Scientist: A proline, the second of an adjacent pair, sits in a loop at the site this 65-residue minibinder faces. The target is an HTH hxlR-type domain-containing protein from Bacillota.

The target sequence is: MSGNYDFNCNLAQTLNIVEDKWTLLVLHRIFNGKNTYKGLQDALAPIPTNILSKRIKTLEENGLIKAQLYSEHPPRYEYILTEKGMDFRHVFNAIIIWSNKYLDGCNKNVKHEKCEANVEIKYYCKSCNELVEDITIK

The binder starts as: GIDDFVEAMEEEGVPKEIARDLAEDYGDDPDDAGEFYLTITRQSGVDQDDEFAEAYADAYYRYLQ

Co-folded model of the target and the binder:
Amino acid sequence: MSGNYDFNCNLAQTLNIVEDKWTLLVLHRIFNGKNTYKGLQDALAPIPTNILSKRIKTLEENGLIKAQLYSEHPPRYEYILTEKGMDFRHVFNAIIIWSNKYLDGCNKNVKHEKCEANVEIKYYCKSCNELVEDITIK
Amino acid sequence: GIDDFVEAMEEEGVPKEIARDLAEDYGDDPDDAGEFYLTITRQSGVDQDDEFAEAYADAYYRYLQ
Repeated sequence: MSGNYDFNCNLAQTLNIVEDKWTLLVLHRIFNGKNTYKGLQDALAPIPTNILSKRIKTLEENGLIKAQLYSEHPPRYEYILTEKGMDFRHVFNAIIIWSNKYLDGCNKNVKHEKCEANVEIKYYCKSCNELVEDITIK
Repeated sequence: GIDDFVEAMEEEGVPKEIARDLAEDYGDDPDDAGEFYLTITRQSGVDQDDEFAEAYADAYYRYLQ
């Protein structure tokens, strides 16, 4: 393990939240507007009930979503992305772009909403005020 | 009934009033069993480990269904 990286910590701690496929799938459905327990259950069938509940709690505890009560009797919650959770969209977009290119049957694309063209990932250096290609992890 | 469900949940660390209020609100609708489970853990703070999940399912189906 190199002391030049914090990337092992970055990946390891991120995986502690999202290593289970159900956790990422739940978060992605919330991105796409399935934000109630029933909506998630239906969108992710046949997810086991205890798994769905545990993954929702994991996302809450790690601050990616928050529960907002919308019914009191019985209590029902909708799940709202926090700023932290919304920023995870960049990870999803990268996964979708990569898997669309390399994995069979992965037909989703990240598209520009206005013109429906596929988008690309580019890196912008704020200090240099320019797009850059030569990047490294330090 | 509800009294037996509440007793079973209290044995698992759920405050009696939380278990009773939620059982009265959710009732025995099987479509709500999953959301009920998540809500009871959220309000009580009990950990969602496998033992609690089994205890909840047993209590739910034995006493409410």

Colleague: The structures and binding changes all come from a computational model of the interface, and none is measured. Each step is compared with the parent sequence, the best design up to that point.

Scientist: Binder Asp25, in helix 2, hydrogen-bonds to target His73 and lies against His73, Pro74 and Pro75. Does the Asp25Thr variant lose predicted affinity?

Colleague: Yes, predicted affinity is lost. Threonine touches only Pro74, and its hydroxyl probably cannot reach the histidine. Asp25 stays.

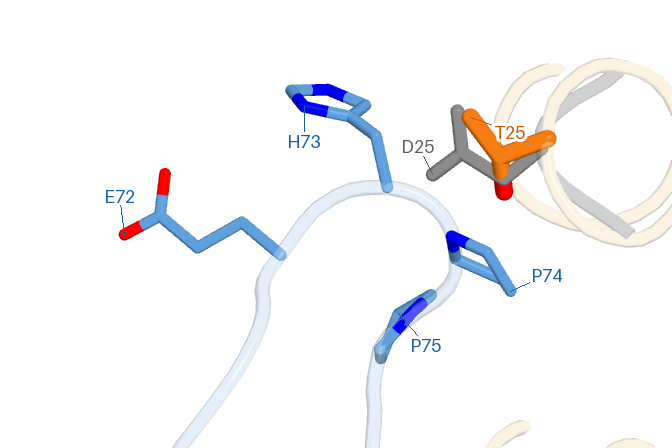
Asp25Thr, with the old side chain gray, the new one orange, and target Glu72, His73, Pro74 and Pro75 blue. Dashes in these pictures mark polar contacts in a single prediction; some don't hold up in repeat predictions, and the text doesn't count them.

Scientist: Binder Ala53, in helix 4, has no lasting contact with the target. Following Ala53Leu, how does the binder compare with the parent sequence?

Colleague: It is predicted to bind comparably. Leucine reaches target Lys54, but brushing a flexible lysine seems to add little, and the mutation is not kept.

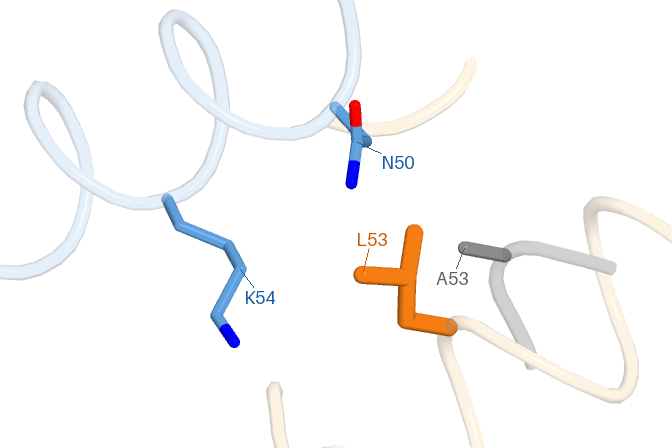
Ala53Leu beside target Asn50 and Lys54.

Scientist: Binder Thr39, in helix 3, rests on target Pro75. Which is expected to bind more tightly, Thr39Val or the parent sequence?

Colleague: The variant, in the model, so it becomes the parent sequence. Valine keeps Pro75 and adds target Tyr77, while binder Arg42 settles against target Tyr79. A methyl in place of a hydroxyl may suit these rings, at least in this sequence.

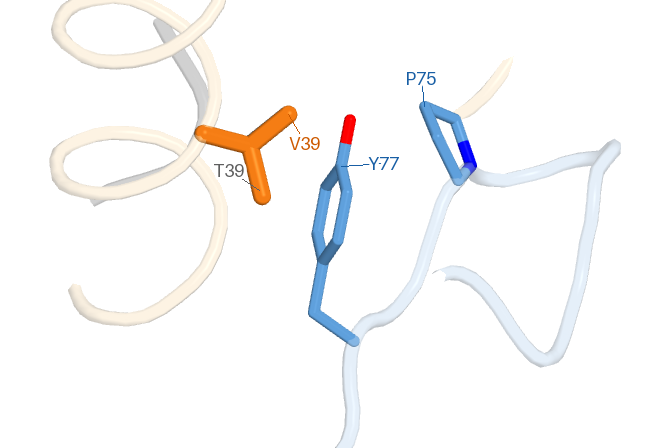
Thr39Val beside target Pro75 and Tyr77.

Scientist: Binder Tyr26, in helix 2, covers target Pro74 and Pro75 and hydrogen-bonds to the Pro75 backbone. Is Tyr26Leu likely to gain or lose affinity?

Colleague: It is predicted to lose affinity, so tyrosine stays. Leucine makes no stable contact, and binder Asp25, Glu35 and Tyr37 lose packing against target Pro75, Arg76 and Ser53, respectively. Aromatic faces pair well with prolines, and leucine probably suffers from having neither ring nor hydroxyl.

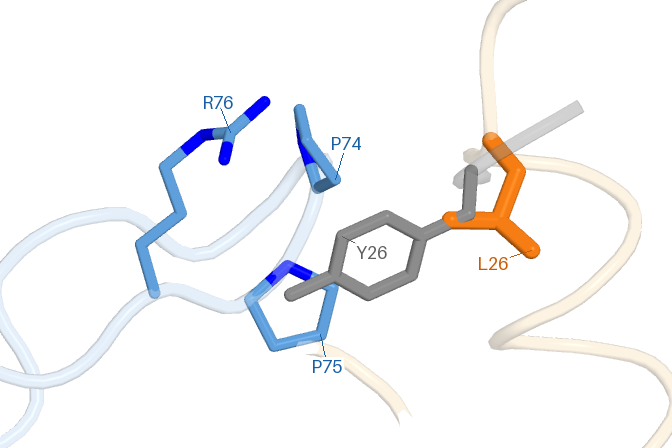
Tyr26Leu with target Pro74, Pro75 and Arg76.

Scientist: The backbone of binder Gly34, in helix 3, hydrogen-bonds to target Ser53. I would like to know how Gly34Phe compares with the parent sequence.

Colleague: Its computed affinity falls short, and glycine remains. The ring meets target Thr49, and binder Gln48 gains contact with target Lys54, but the added bulk may be awkward where the helix runs so close to the target.

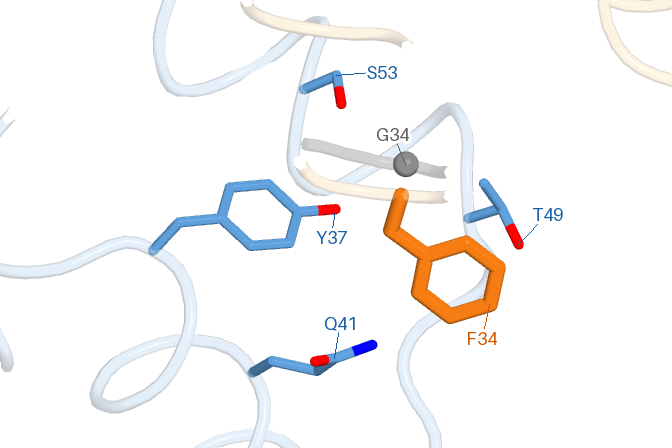
Gly34Phe with target Tyr37, Gln41, Thr49 and Ser53.

Scientist: The next step combines Asp4Glu and Gln43His. Binder Asp4, in helix 1, has no regular target partner, while Gln43, in helix 3, hydrogen-bonds to target Tyr77. Does the pair improve recognition?

Colleague: Yes, predicted recognition improves, and both mutations carry forward. His43 keeps the hydrogen bond and also lies against target Pro75 and Tyr77, although binder Arg42 loses its packing with target Ala67 and Tyr79. Glu4 still has no partner. The histidine ring is a plausible cause, but neither mutation is tested alone.

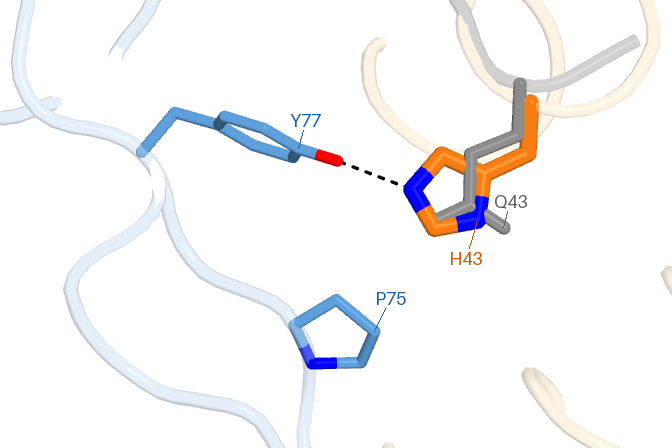
Gln43His beside target Pro75 and Tyr77.

Scientist: Binder Glu12, in helix 1, makes no sustained target contact. Does Glu12Lys lose affinity?

Colleague: No, modelled affinity is preserved. Lysine does not engage the target either, which probably explains why reversing the charge matters so little. The parent sequence is unchanged.

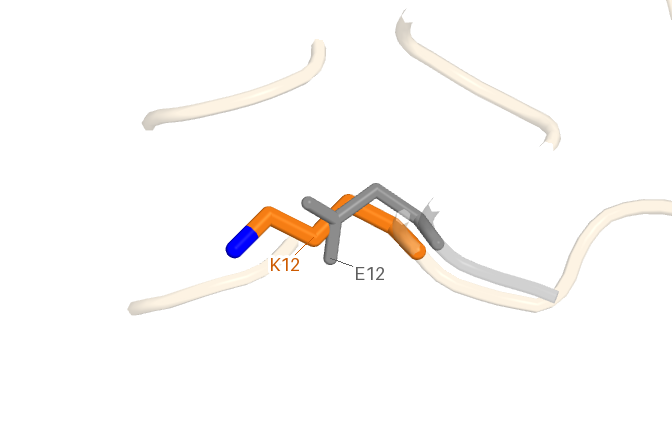
Glu12Lys, with no target residue near enough to be drawn.

Scientist: Binder Leu38, in helix 3, sits against target Tyr37 and Ile56. Following Leu38Ser, how does binding compare?

Colleague: It is predicted to bind better and becomes the parent sequence. Serine keeps only target Tyr37. Binder Gly34 moves its backbone hydrogen bond from target Ser53 to target Tyr37, and the binder's own Tyr37 meets target Asn50. Binder Gln48 gains a hydrogen bond to target Ser53 while leaving target Lys57. The smaller side chain may let the helix seat itself differently.

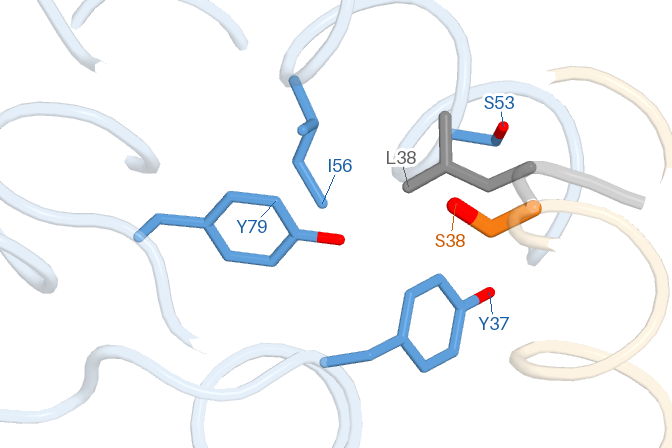
Leu38Ser with target Tyr37, Ser53, Ile56 and Tyr79.

Scientist: So binder Gly34 now bonds through its backbone to target Tyr37. Which binds more tightly in the model, Gly34Asp or the parent sequence?

Colleague: The parent sequence, by a wide predicted margin, so it stands. Aspartate touches target Tyr37 and Thr49 and hydrogen-bonds to target Gln41 and Thr49. Binder Asp32 adds a salt bridge to target Lys38, and binder Tyr37 reaches Thr49. Yet the backbone bond is gone. As with phenylalanine, a side chain here may disturb the close fit, and partly burying a charge could cost more.

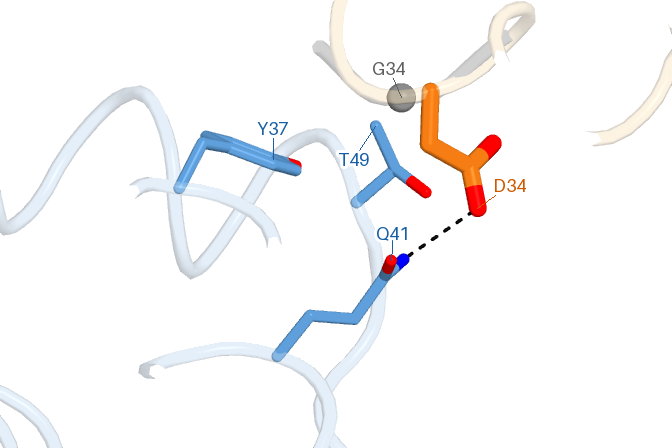
Gly34Asp with target Tyr37, Gln41 and Thr49.

Scientist: Binder Asp25 still bonds to target His73 and touches it and both prolines. Is Asp25Gln likely to gain or lose affinity?

Colleague: Likely neither; predicted affinity holds, and aspartate is retained. Glutamine gives up Pro75 but keeps Pro74 and His73, hydrogen bond included. That suggests the bond matters more than the negative charge.

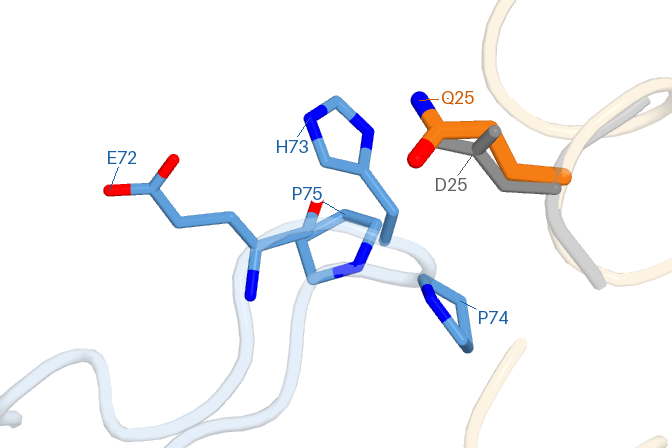
Asp25Gln with target Glu72, His73, Pro74 and Pro75.

Scientist: Binder Val39 contacts target Pro75 and Tyr77, whereas binder Tyr63, in helix 4, has no consistent target contact. Do Val39Thr and Tyr63Phe together improve recognition?

Colleague: No, predicted recognition is about the same, and neither is kept. Threonine holds Pro75 but loses Tyr77, and Phe63 stays unengaged. Given valine's earlier gain, either the phenylalanine compensates or the changed interface depends less on valine.

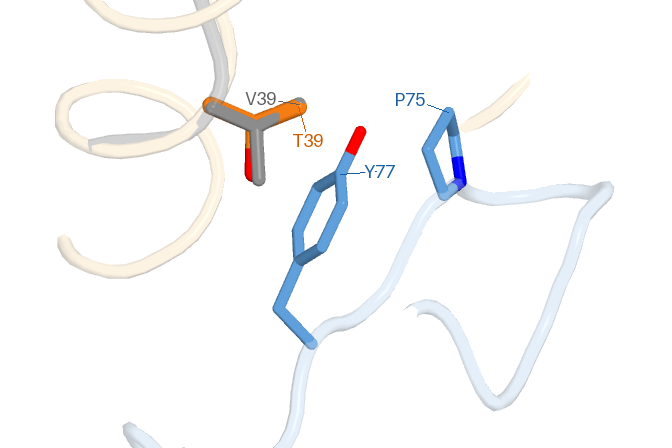
Val39Thr beside target Pro75 and Tyr77.

Scientist: Binder Glu35, in helix 3, lies against target Tyr37 and Arg76 and forms a salt bridge with that arginine. Does Glu35Tyr lose affinity?

Colleague: Yes, the predicted loss is large, so glutamate stays. Tyrosine touches target Tyr37, Lys38 and Arg76 and hydrogen-bonds to target Tyr70, but the salt bridge disappears. Binder Gly34 also loses its backbone bond, and binder Asp25 leaves target Pro75. The new contacts apparently cannot replace the charge pairing.

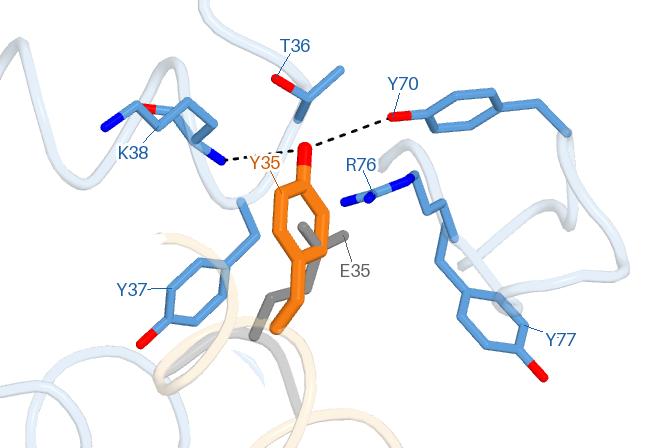
Glu35Tyr with target residues including Tyr37, Lys38, Tyr70 and Arg76.

Scientist: Binder Val39 rests on target Pro75 and Tyr77. Following Val39Gly, how does the binder compare?

Colleague: It is predicted to bind far worse, and valine remains. Glycine holds neither ring, and binder His43 loses its packing with Tyr77, though binder Thr41 gains a hydrogen bond to target Ser53. Removing the side chain probably leaves a gap and may loosen the helix.

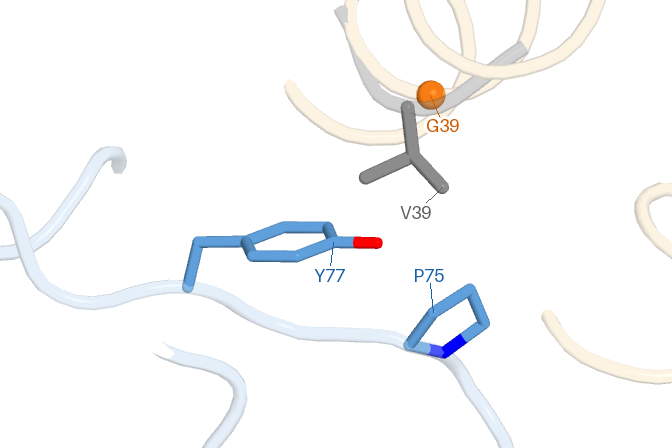
Val39Gly beside target Pro75 and Tyr77.

Scientist: Binder Tyr26 still covers both target prolines and bonds to the Pro75 backbone. Between Tyr26Val and the parent sequence, which is expected to bind more tightly?

Colleague: The parent sequence is far ahead in the prediction and is kept. Valine has no lasting hold on the target, and binder Asp25 slips off Pro75. Like leucine, it seems unable to supply tyrosine's reach, flat face and hydrogen bond.

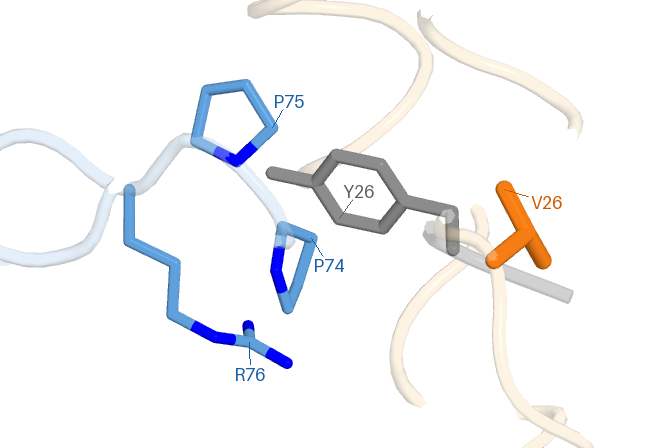
Tyr26Val with target Pro74, Pro75 and Arg76.

Scientist: This step is Val39Thr alone, replacing the binder valine that meets target Pro75 and Tyr77. Is it likely to gain or lose affinity?

Colleague: Likely neither; computed affinity holds, and valine stays. Threonine again touches only Pro75, so it needs no compensation from Tyr63Phe. Perhaps binder His43, which now contacts both rings, makes the difference less important.

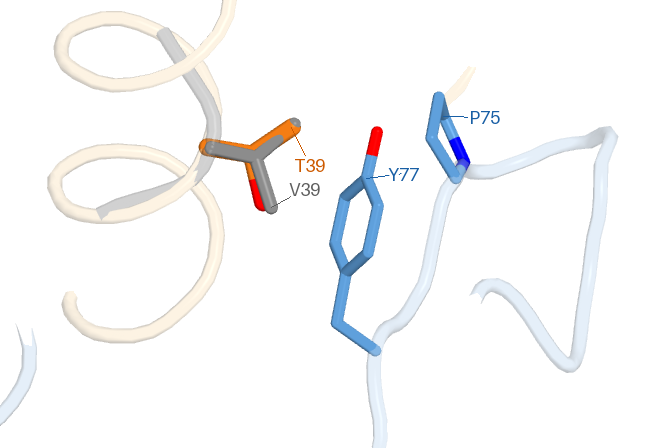
Val39Thr with target Pro75 and Tyr77.

Scientist: Binder Thr41, in helix 3, only grazes target Ser53. I would like to know how Thr41Met compares in affinity.

Colleague: It is predicted to fall short of the parent sequence and is dropped. Methionine finds no stable partner on the target. The contacts do not really explain this loss.

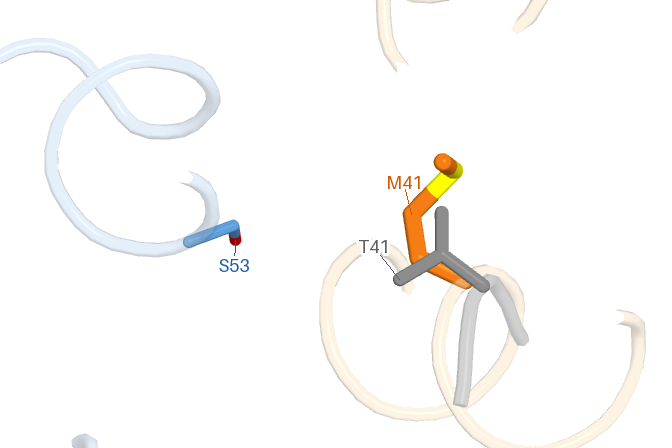
Thr41Met beside target Ser53.

Scientist: Binder Asp25 lies along target His73, Pro74 and Pro75, bonded to the histidine. Does Asp25Ile improve recognition?

Colleague: No, predicted recognition worsens, so aspartate remains. Isoleucine touches His73 and Pro74, but its side chain cannot hydrogen-bond. Glutamine touches the same residues, keeps the bond and holds level, while threonine loses the bond and falls back, so that bond is the likely requirement.

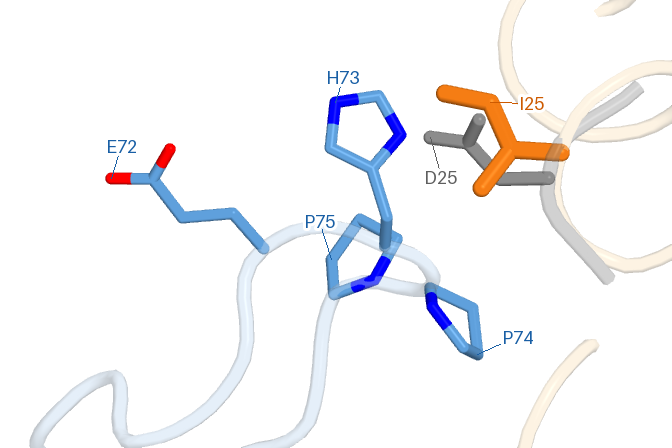
Asp25Ile with target Glu72, His73, Pro74 and Pro75.

Scientist: Binder Glu35 pairs with target Arg76 and leans on target Tyr37. Does Glu35Val lose affinity?

Colleague: Yes, modelled affinity drops sharply, and the mutation is discarded. Valine keeps only target Tyr37, and binder Asp25 again leaves target Pro75. A large aromatic and a small aliphatic residue both fare badly here, which points to the missing salt bridge.

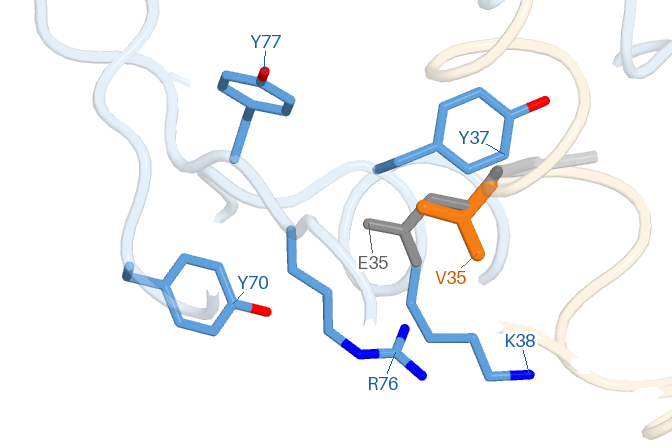
Glu35Val with target Tyr37, Lys38, Tyr70, Arg76 and Tyr77.

Scientist: Which design is best overall?

Colleague: The one carrying Asp4Glu, Leu38Ser, Thr39Val and Gln43His. It is predicted to bind far better than the starting design, and its interface is modelled with confidence.

Its sequence is: GIDEFVEAMEEEGVPKEIARDLAEDYGDDPDDAGEFYSVITRHSGVDQDDEFAEAYADAYYRYLQ

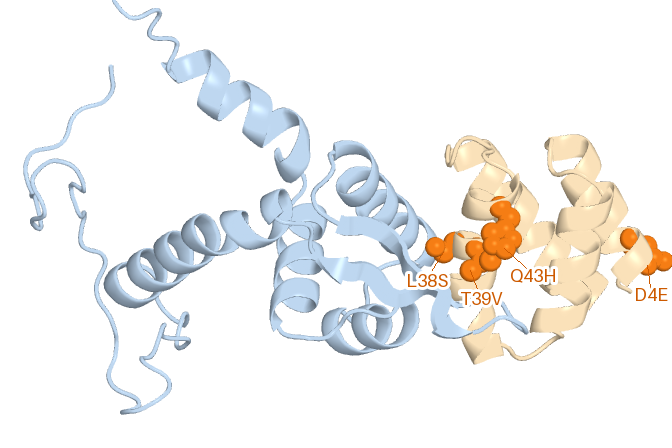
The whole final complex, with the target pale blue, the binder pale orange and the side chains that differ from the start as orange spheres.

Scientist: What does this target want from a binder?

Colleague: The predictions favor surrounding the target's proline loop and neighboring Tyr77. On the binder, that means tyrosine at 26, a hydrogen-bond partner for target His73 at 25, such as aspartate or glutamine, and a compact branched residue at 39, where valine and threonine are comparable in the final design. Histidine at 43 fits here too, though its gain comes jointly with Asp4Glu.

They also favor glutamate at binder position 35, opposite target Arg76, and small residues facing target Tyr37: glycine at 34 and serine at 38. Binder Leu22 on target Pro75, the salt bridges from binder Asp32 and Arg42 to target Arg76 and Glu60, and binder Gln48's hydrogen bonds to target Ser53 and Lys54 also belong to the modelled interface, but no step tests them.

The predictions disfavor aliphatic replacements at 26, losing the hydrogen bond at 25 or the charge at 35, glycine at 39 and methionine at 41. They also disfavor bulk or charge at 34, even when it brings new contacts.